# Substitutions in a nanobody against a KTSC domain-containing protein

The target was a KTSC domain-containing protein from a Chlorobiaceae bacterium.

Target sequence: MKIYMNFAVDSGIDAYDYGKDWVRVQFKDGEVYEYTNAGTAENIIEGMKTRALLGKDLQAFIDAHAQSLCSRRVG

Starting nanobody, numbered sequentially: QVQLQESGGGLVQAGDSLRLSCAASGRTSNILTMGWFRQAPGKEREFVAGIVWSDGSTHYADFVKGRFTISRDNVKNTVYLQMNSLKPEDTAVYYCAAVAAVDDSDSLDGDQYWGQGTQVTVSS

Backbone model:
């Protein structure tokens, strides 16, 4: 897991990891969720990766696409 | 690959100012963000300030309360942290961090880079 820079400071996200077609997000409560292209559109996966790398707007992006996200708890 | 070198730490008195510098070298063309974290003994590392490289926008932790200012020099790939009105509770090791894009990796390792840290000690 990589440290999420959290430039917004109000984000509930601590860490992230990603691969070609997946993203994992660790929230401040310690829970880790995985999003994959099997259940989430590719453009949404790429949007999550970009925001994770920039350290801003990832929480807002997840909230805005909540109905289009399919997550699995992995930790 | 990016290397980060902090400088400017030291021992100062409450109310004093310090300016930290972090110079990036190596594959600096892929830098997305740079920023500062700090860690006091027995505490977790915490975000201080950051800058998004593409648009120059700056971000600060709430405890900064306008006392610190992050800035950059695009030509030198260097970020600065101007710390004013220092308090004893600002005593910590200050770490420079950078996120850089990896062009061809389906591996996620090595896209975050950290400096060695520079000690800031503020006496009352």
């Amino acid at each position: 897991m990589k440290i999420y820079m959290n430039f917004a400071v109000d984000s509930g996200i601590d860490a992230y990891d990603y691969g070609k077609d997946w993203v994992r997000v660790q929230f401040k409560d310690g829970e880790v969720y995985e999003y994959t292209n099997a259940g989430t559109a590719e453009n949404i996966i790429e949007g999550m990766k970009t925001r994770a790398l920039l350290g801003k707007d990832l929480q807002a992006f997840i909230d805005a696409h909540a109905q289009s996200l399919c997550s699995r708890r992995v930790g | 690959q990016v290397q980060l070198q902090e400088s400017g730490g030291g021992l100062v008195q409450a109310g004093d100012s310090l300016r930290l510098s972090c110079a990036a070298s190596g594959r600096t063309s892929n830098i997305l963000t740079m920023g500062w974290f700090r860690q006091a003994p027995g505490k977790e590392r915490e975000f201080v300030a950051g800058i998004v490289w593409s648009d120059g926008s700056t971000h600060y932790a709430d405890f900064v309360k306008g006392r610190f200012t992050i800035s950059r020099d695009n030509v030198k790939n260097t970020v600065y942290l101007q710390m004013n009105s220092l308090k004893p509770e600002d005593t910590a090791v200050y770490y420079c961090a950078a996120v850089a894009a990896v062009d061809d990796s389906d591996s996620l390792d090595g896209d975050q880079y950290w400096g060695q840290g520079t000690q800031v000690t503020v006496s009352s």

All structures and binding outcomes were computed, and none was checked by experiment.

## L32I/G50N/L108Y

The L32I/G50N/L108Y mutant scored below the starting design, which remained the baseline. Binder L32 had only grazed target L53 and L54, as G50 had target F7 and L108 target Y18. The mutant could not be placed reliably, so crowding at position 50 or 108 was only a possible explanation.

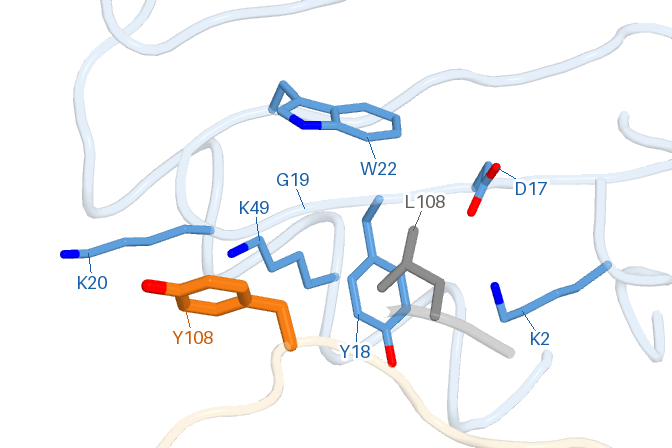
L108Y overlaid on the baseline pose near target Y18, K20 and K49, with the old side chain gray, the new one orange and target residues blue. Dashes in these pictures mark polar contacts in a single prediction; the text counts only contacts that most of the models share.

## L32F/T33Q

Predicted binding was weaker with L32F/T33Q. In CDR1, T33 had rested against target F7 and L54. Both substitutions added bulk near this hydrophobic patch, perhaps too much, but no dependable pose emerged to show it.

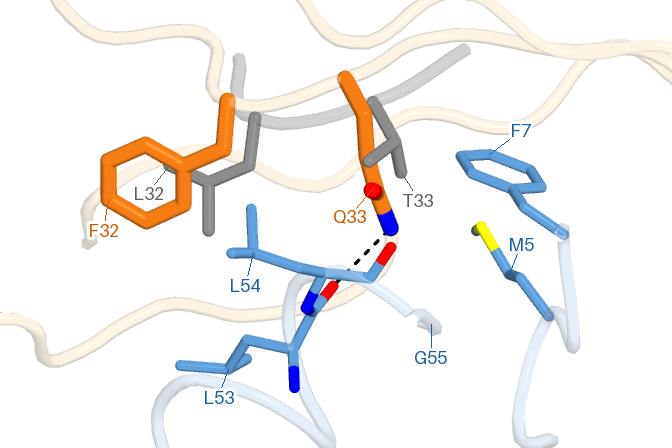
T33Q and L32F beside target M5, F7, L53 and L54.

## V52I/V99T

V52I/V99T was a better predicted binder and became the baseline. In CDR2, the longer I52 kept valine's contact with target F7 and also reached L54. In CDR3, T99 exchanged packing against target M5 and L53 for a hydrogen bond to the L53 backbone, while binder Q112 picked up M5. The extended hydrophobic contact, the new bond or both may have helped.

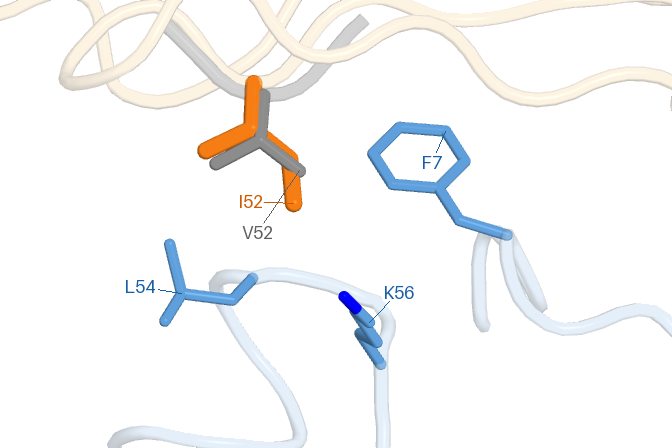
V52I beside target F7, L54 and K56.

## L32A/I52P/D111T

L32A/I52P/D111T scored far below the baseline and had no credible binding pose. Binder L32 had made only marginal contact and D111 nothing persistent, whereas I52 had covered target F7 and L54. Proline may have removed that packing or distorted CDR2, although its effect was not isolated.

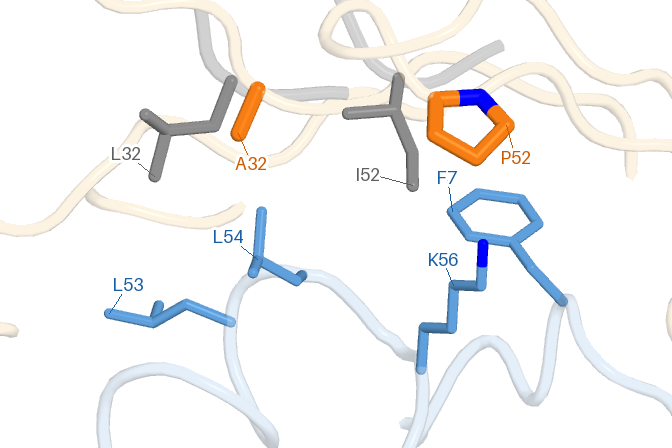
I52P and L32A near target F7, L53 and L54.

## L32V/I52L/L108V

Predicted binding was essentially unchanged by L32V/I52L/L108V, and the baseline was kept. Binder V32 met target L54, L52 preserved contact with target F7 and L54, and Q112 lost target M5. Position 108 shifted from target T50 and L53 to E46 and K49, its backbone hydrogen-bonding to E46. These conservative substitutions apparently traded contacts of similar value.

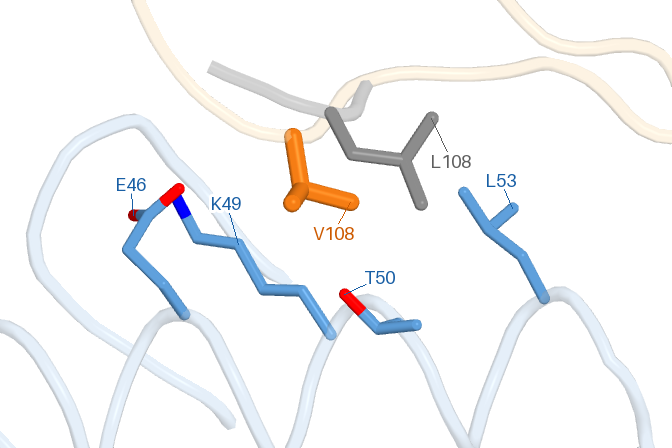
L108V beside target E46, K49, T50 and L53.

## L32F/G50R/A97I

L32F/G50R/A97I was a much poorer predicted binder. Binder A97 had fitted against target M5, while G50 and L32 had brushed target F7 and L53, respectively. Larger side chains plausibly overfilled this space, but the mutant's placement was too uncertain to identify a clash.

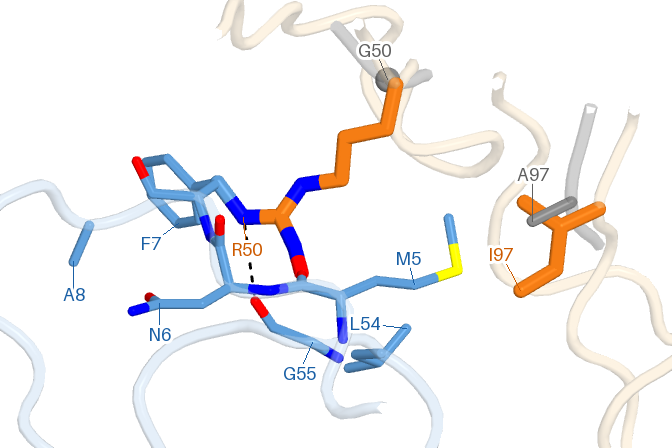
G50R and A97I near target M5, F7 and L54.

## G50V/Q112D

G50V/Q112D was expected to reduce affinity greatly, and no reliable complex was obtained. Binder Q112 had lain against target I3 and M5 and hydrogen-bonded to the I3 backbone. The shorter, charged aspartate might not sustain those interactions, while valine at binder position 50 might crowd target F7.

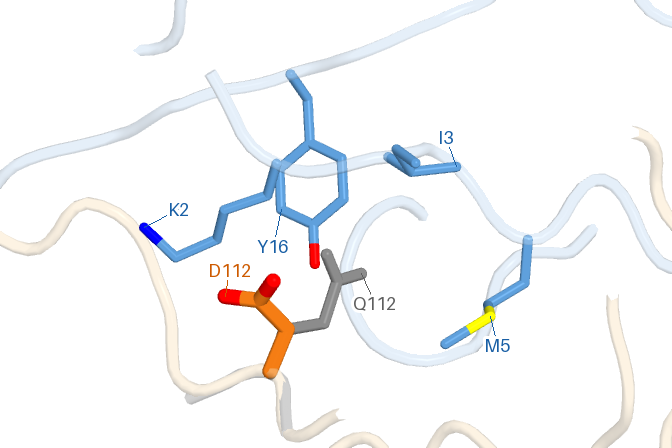
Q112D overlaid on the baseline pose near target K2, I3, M5 and Y16.

## T33P/D109E/D111N

By the score, T33P/D109E/D111N was inferior to the baseline. Binder P33 retained target F7 and L54 and added M5, but binder A97 lost M5. In CDR3, E109 still met target Y18 but lacked aspartate's salt bridge to target K49, suggesting that side-chain length mattered as well as charge. Position 111 remained without a lasting contact.

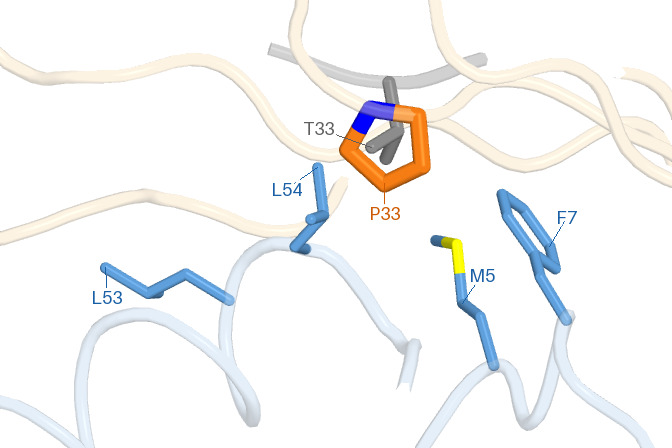
T33P among target M5, F7, L53 and L54.

## T33N/S107E/L108P

Predicted binding was stronger with T33N/S107E/L108P, which became the baseline. Binder N33 stayed against target F7 and hydrogen-bonded to the backbone of L53 and L54, a suitable role for an amide near the end of a helix.

Binder E107 replaced serine's hydrogen bond to target E46 with salt bridges to K20 and K49, although it lay near the target's acidic E42 and E46. Binder P108 covered target E46, K49 and T50 instead of T50 and L53, and D109 gained a hydrogen bond to target Y18. Together, the gains apparently outweighed any repulsion.

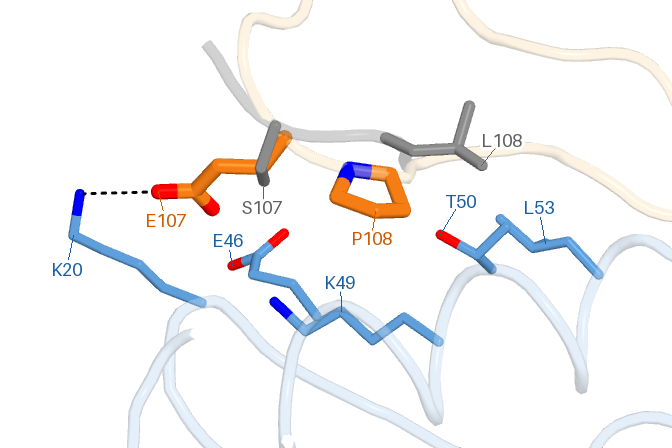
L108P and S107E beside target K20, E46, K49 and T50.

## N33H/G50D

N33H/G50D scored far below the new baseline and yielded no trustworthy pose. Histidine may have disturbed the hydrogen bonds from binder N33 to the target backbone, while aspartate would put a charge beside hydrophobic target F7.

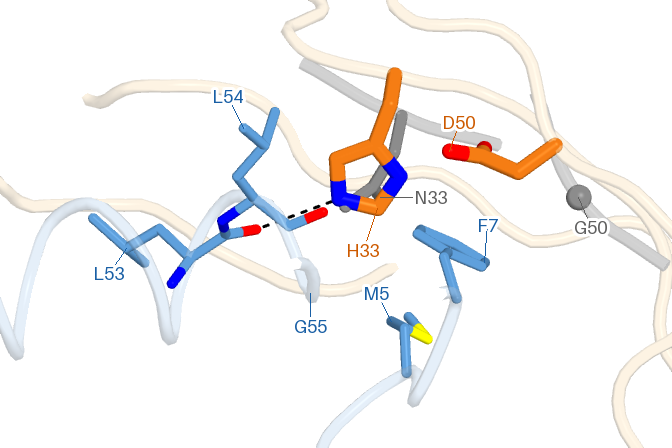
N33H and G50D near target F7, L53 and L54.

## L32I/N33H/D109Q

L32I/N33H/D109Q was a poorer predicted binder. Binder I32 moved from target L53 to L54. H33 contacted target M5, F7 and L54 and kept the hydrogen bond to the L53 backbone, but lost that to L54. Binder Q109 gave up the bond to target Y18. Packing by binder A97 and T99 also disappeared, as did the E107 salt bridge to target K20. The new packing seemingly could not repay these losses.

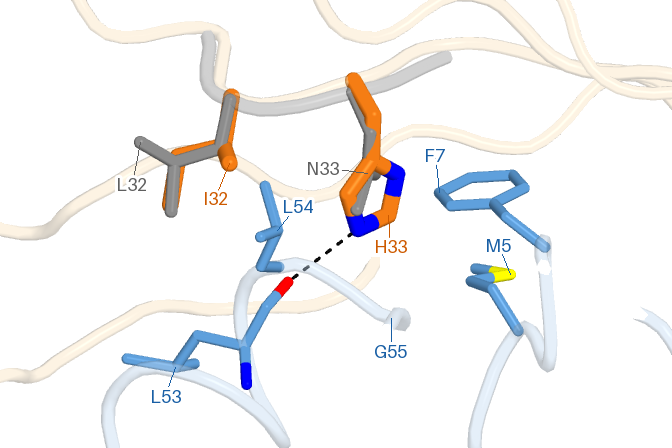
N33H and L32I beside target M5, F7, L53 and L54.

## I51V/I52L/G110Y

I51V/I52L/G110Y was expected to reduce affinity. Binder position 51 still only skimmed target F7, and L52 held target F7 and L54 but lost K56. Binder Y110 kept its backbone hydrogen bond to target Y18 and reached L53. However, binder E107 lost its salt bridges and P108 left target E46, suggesting that tyrosine displaced CDR3.

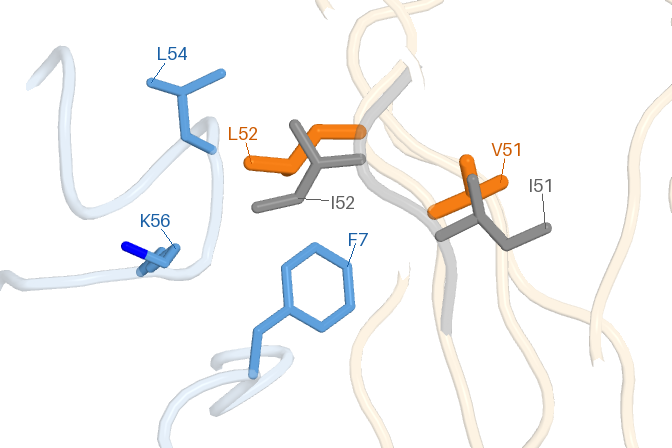
I52L and I51V near target F7, L54 and K56.

## N33I/D109Y/Q112L

Predicted binding was far weaker with N33I/D109Y/Q112L. Each replaced residue had hydrogen-bonded to the target: N33 to the backbone of L53 and L54, D109 to Y18, and Q112 to the backbone of I3. Isoleucine and leucine side chains cannot form such bonds, and tyrosine is much larger than aspartate, which may explain why no convincing pose was found.

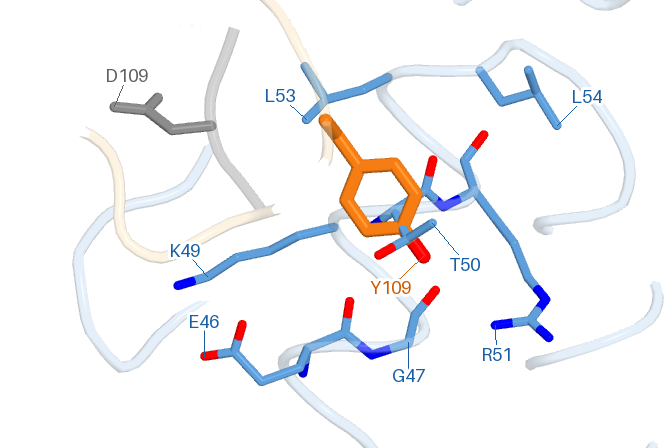
D109Y overlaid on the baseline pose near target E46, K49, T50 and L53.

## L32I/H59F/T99N

L32I/H59F/T99N scored far above the baseline and replaced it. Binder I32 now spanned target L54 as well as L53. F59 kept histidine's partners, target F7 and K56, and its less polar ring may have better suited the aromatic ring and lysine's aliphatic stem. Binder N99 loosened its contact with target L53 and lightly touched M5 and Y16. Elsewhere, binder N33 gained target M5, while Q112 traded M5 for target K2. These modest changes did not fully explain so large a gain or single out one substitution.

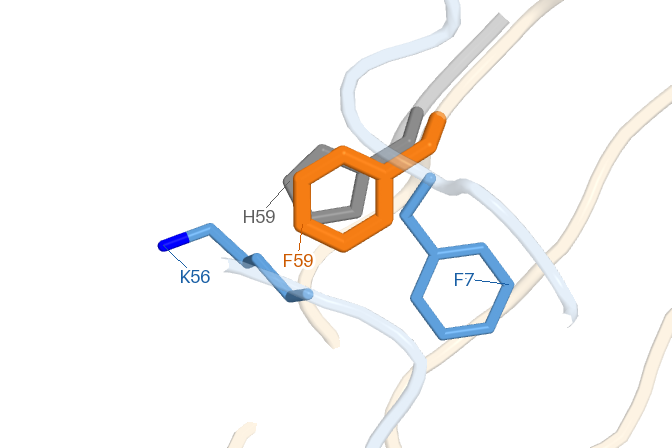
H59F beside target F7 and K56.

## M34A/G110V

M34A/G110V was markedly inferior by the score. Binder position 34 remained peripheral, while V110 kept the backbone hydrogen bond to target Y18 and added contact with L53. Binder I32, however, lost target L53 and L54. Removing the normally inward-facing methionine may have unsettled CDR1, or valine may have competed for space.

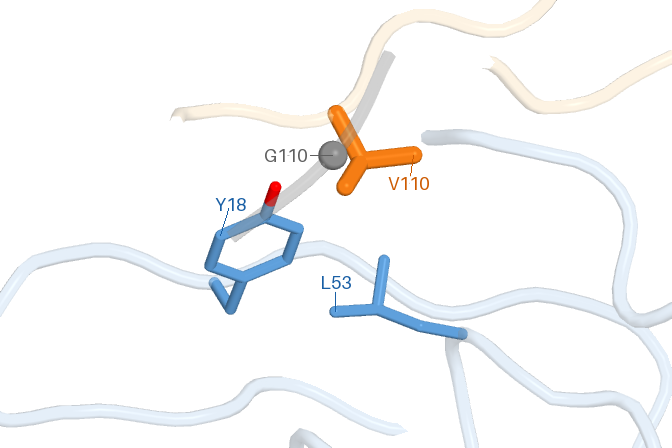
G110V beside target Y18 and L53.

## F59S/G110S

F59S/G110S was a far poorer predicted binder. Binder S59 still contacted target F7 and hydrogen-bonded to its backbone, but lost K56, and S110 lost the backbone bond to target Y18. Binder F47 also left target F7 and V9, and E107 lost its salt bridge to target K49. The new bond was apparently no substitute for the aromatic ring and the glycine's backbone freedom.

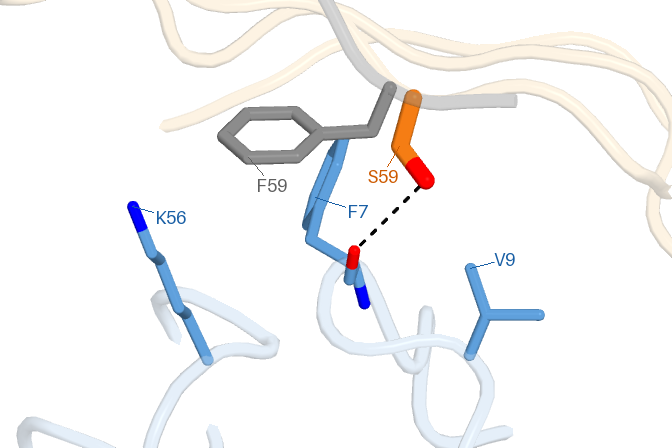
F59S near target F7, V9 and K56.

## L32I/T33N/V52I/H59F/V99N/S107E/L108P

The best design combined these substitutions and scored far above the starting nanobody, with moderate confidence in its modelled interface.

Final sequence: QVQLQESGGGLVQAGDSLRLSCAASGRTSNIINMGWFRQAPGKEREFVAGIIWSDGSTFYADFVKGRFTISRDNVKNTVYLQMNSLKPEDTAVYYCAANAAVDDSDEPDGDQYWGQGTQVTVSS

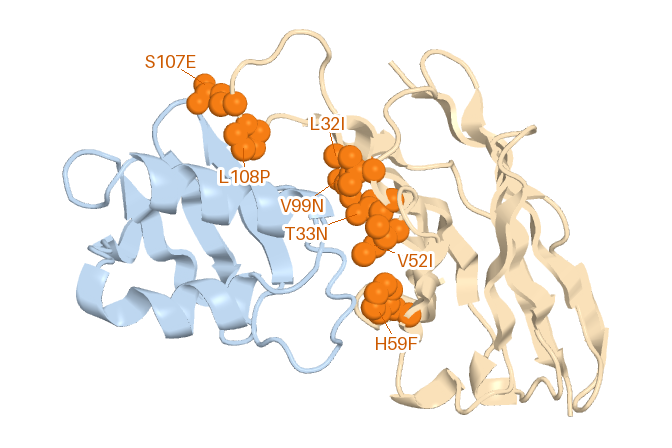
The final complex, with the target pale blue, the binder pale orange and the substituted side chains as orange spheres.

The predictions favored hydrophobic cover for target F7, L53 and L54, supplied by isoleucines at binder positions 32 and 52 and aromatic rings at 47 and 59. Framework F37 and W114 extended that cover to target I3. Alongside it, they favored precisely sized polar side chains: N33 and Q112 bonding to the target backbone, and D109 to target Y18. The preferred CDR3 also offered an acidic E107 to target K49, set a compact P108 against the helix and retained G110.

They disfavored mutants that replaced binder G50 or G110, put proline at 52, or gave up the hydrogen-bonding residues at 33, 109 and 112. Because substitutions were always made in combination, each of these preferences remained an inference.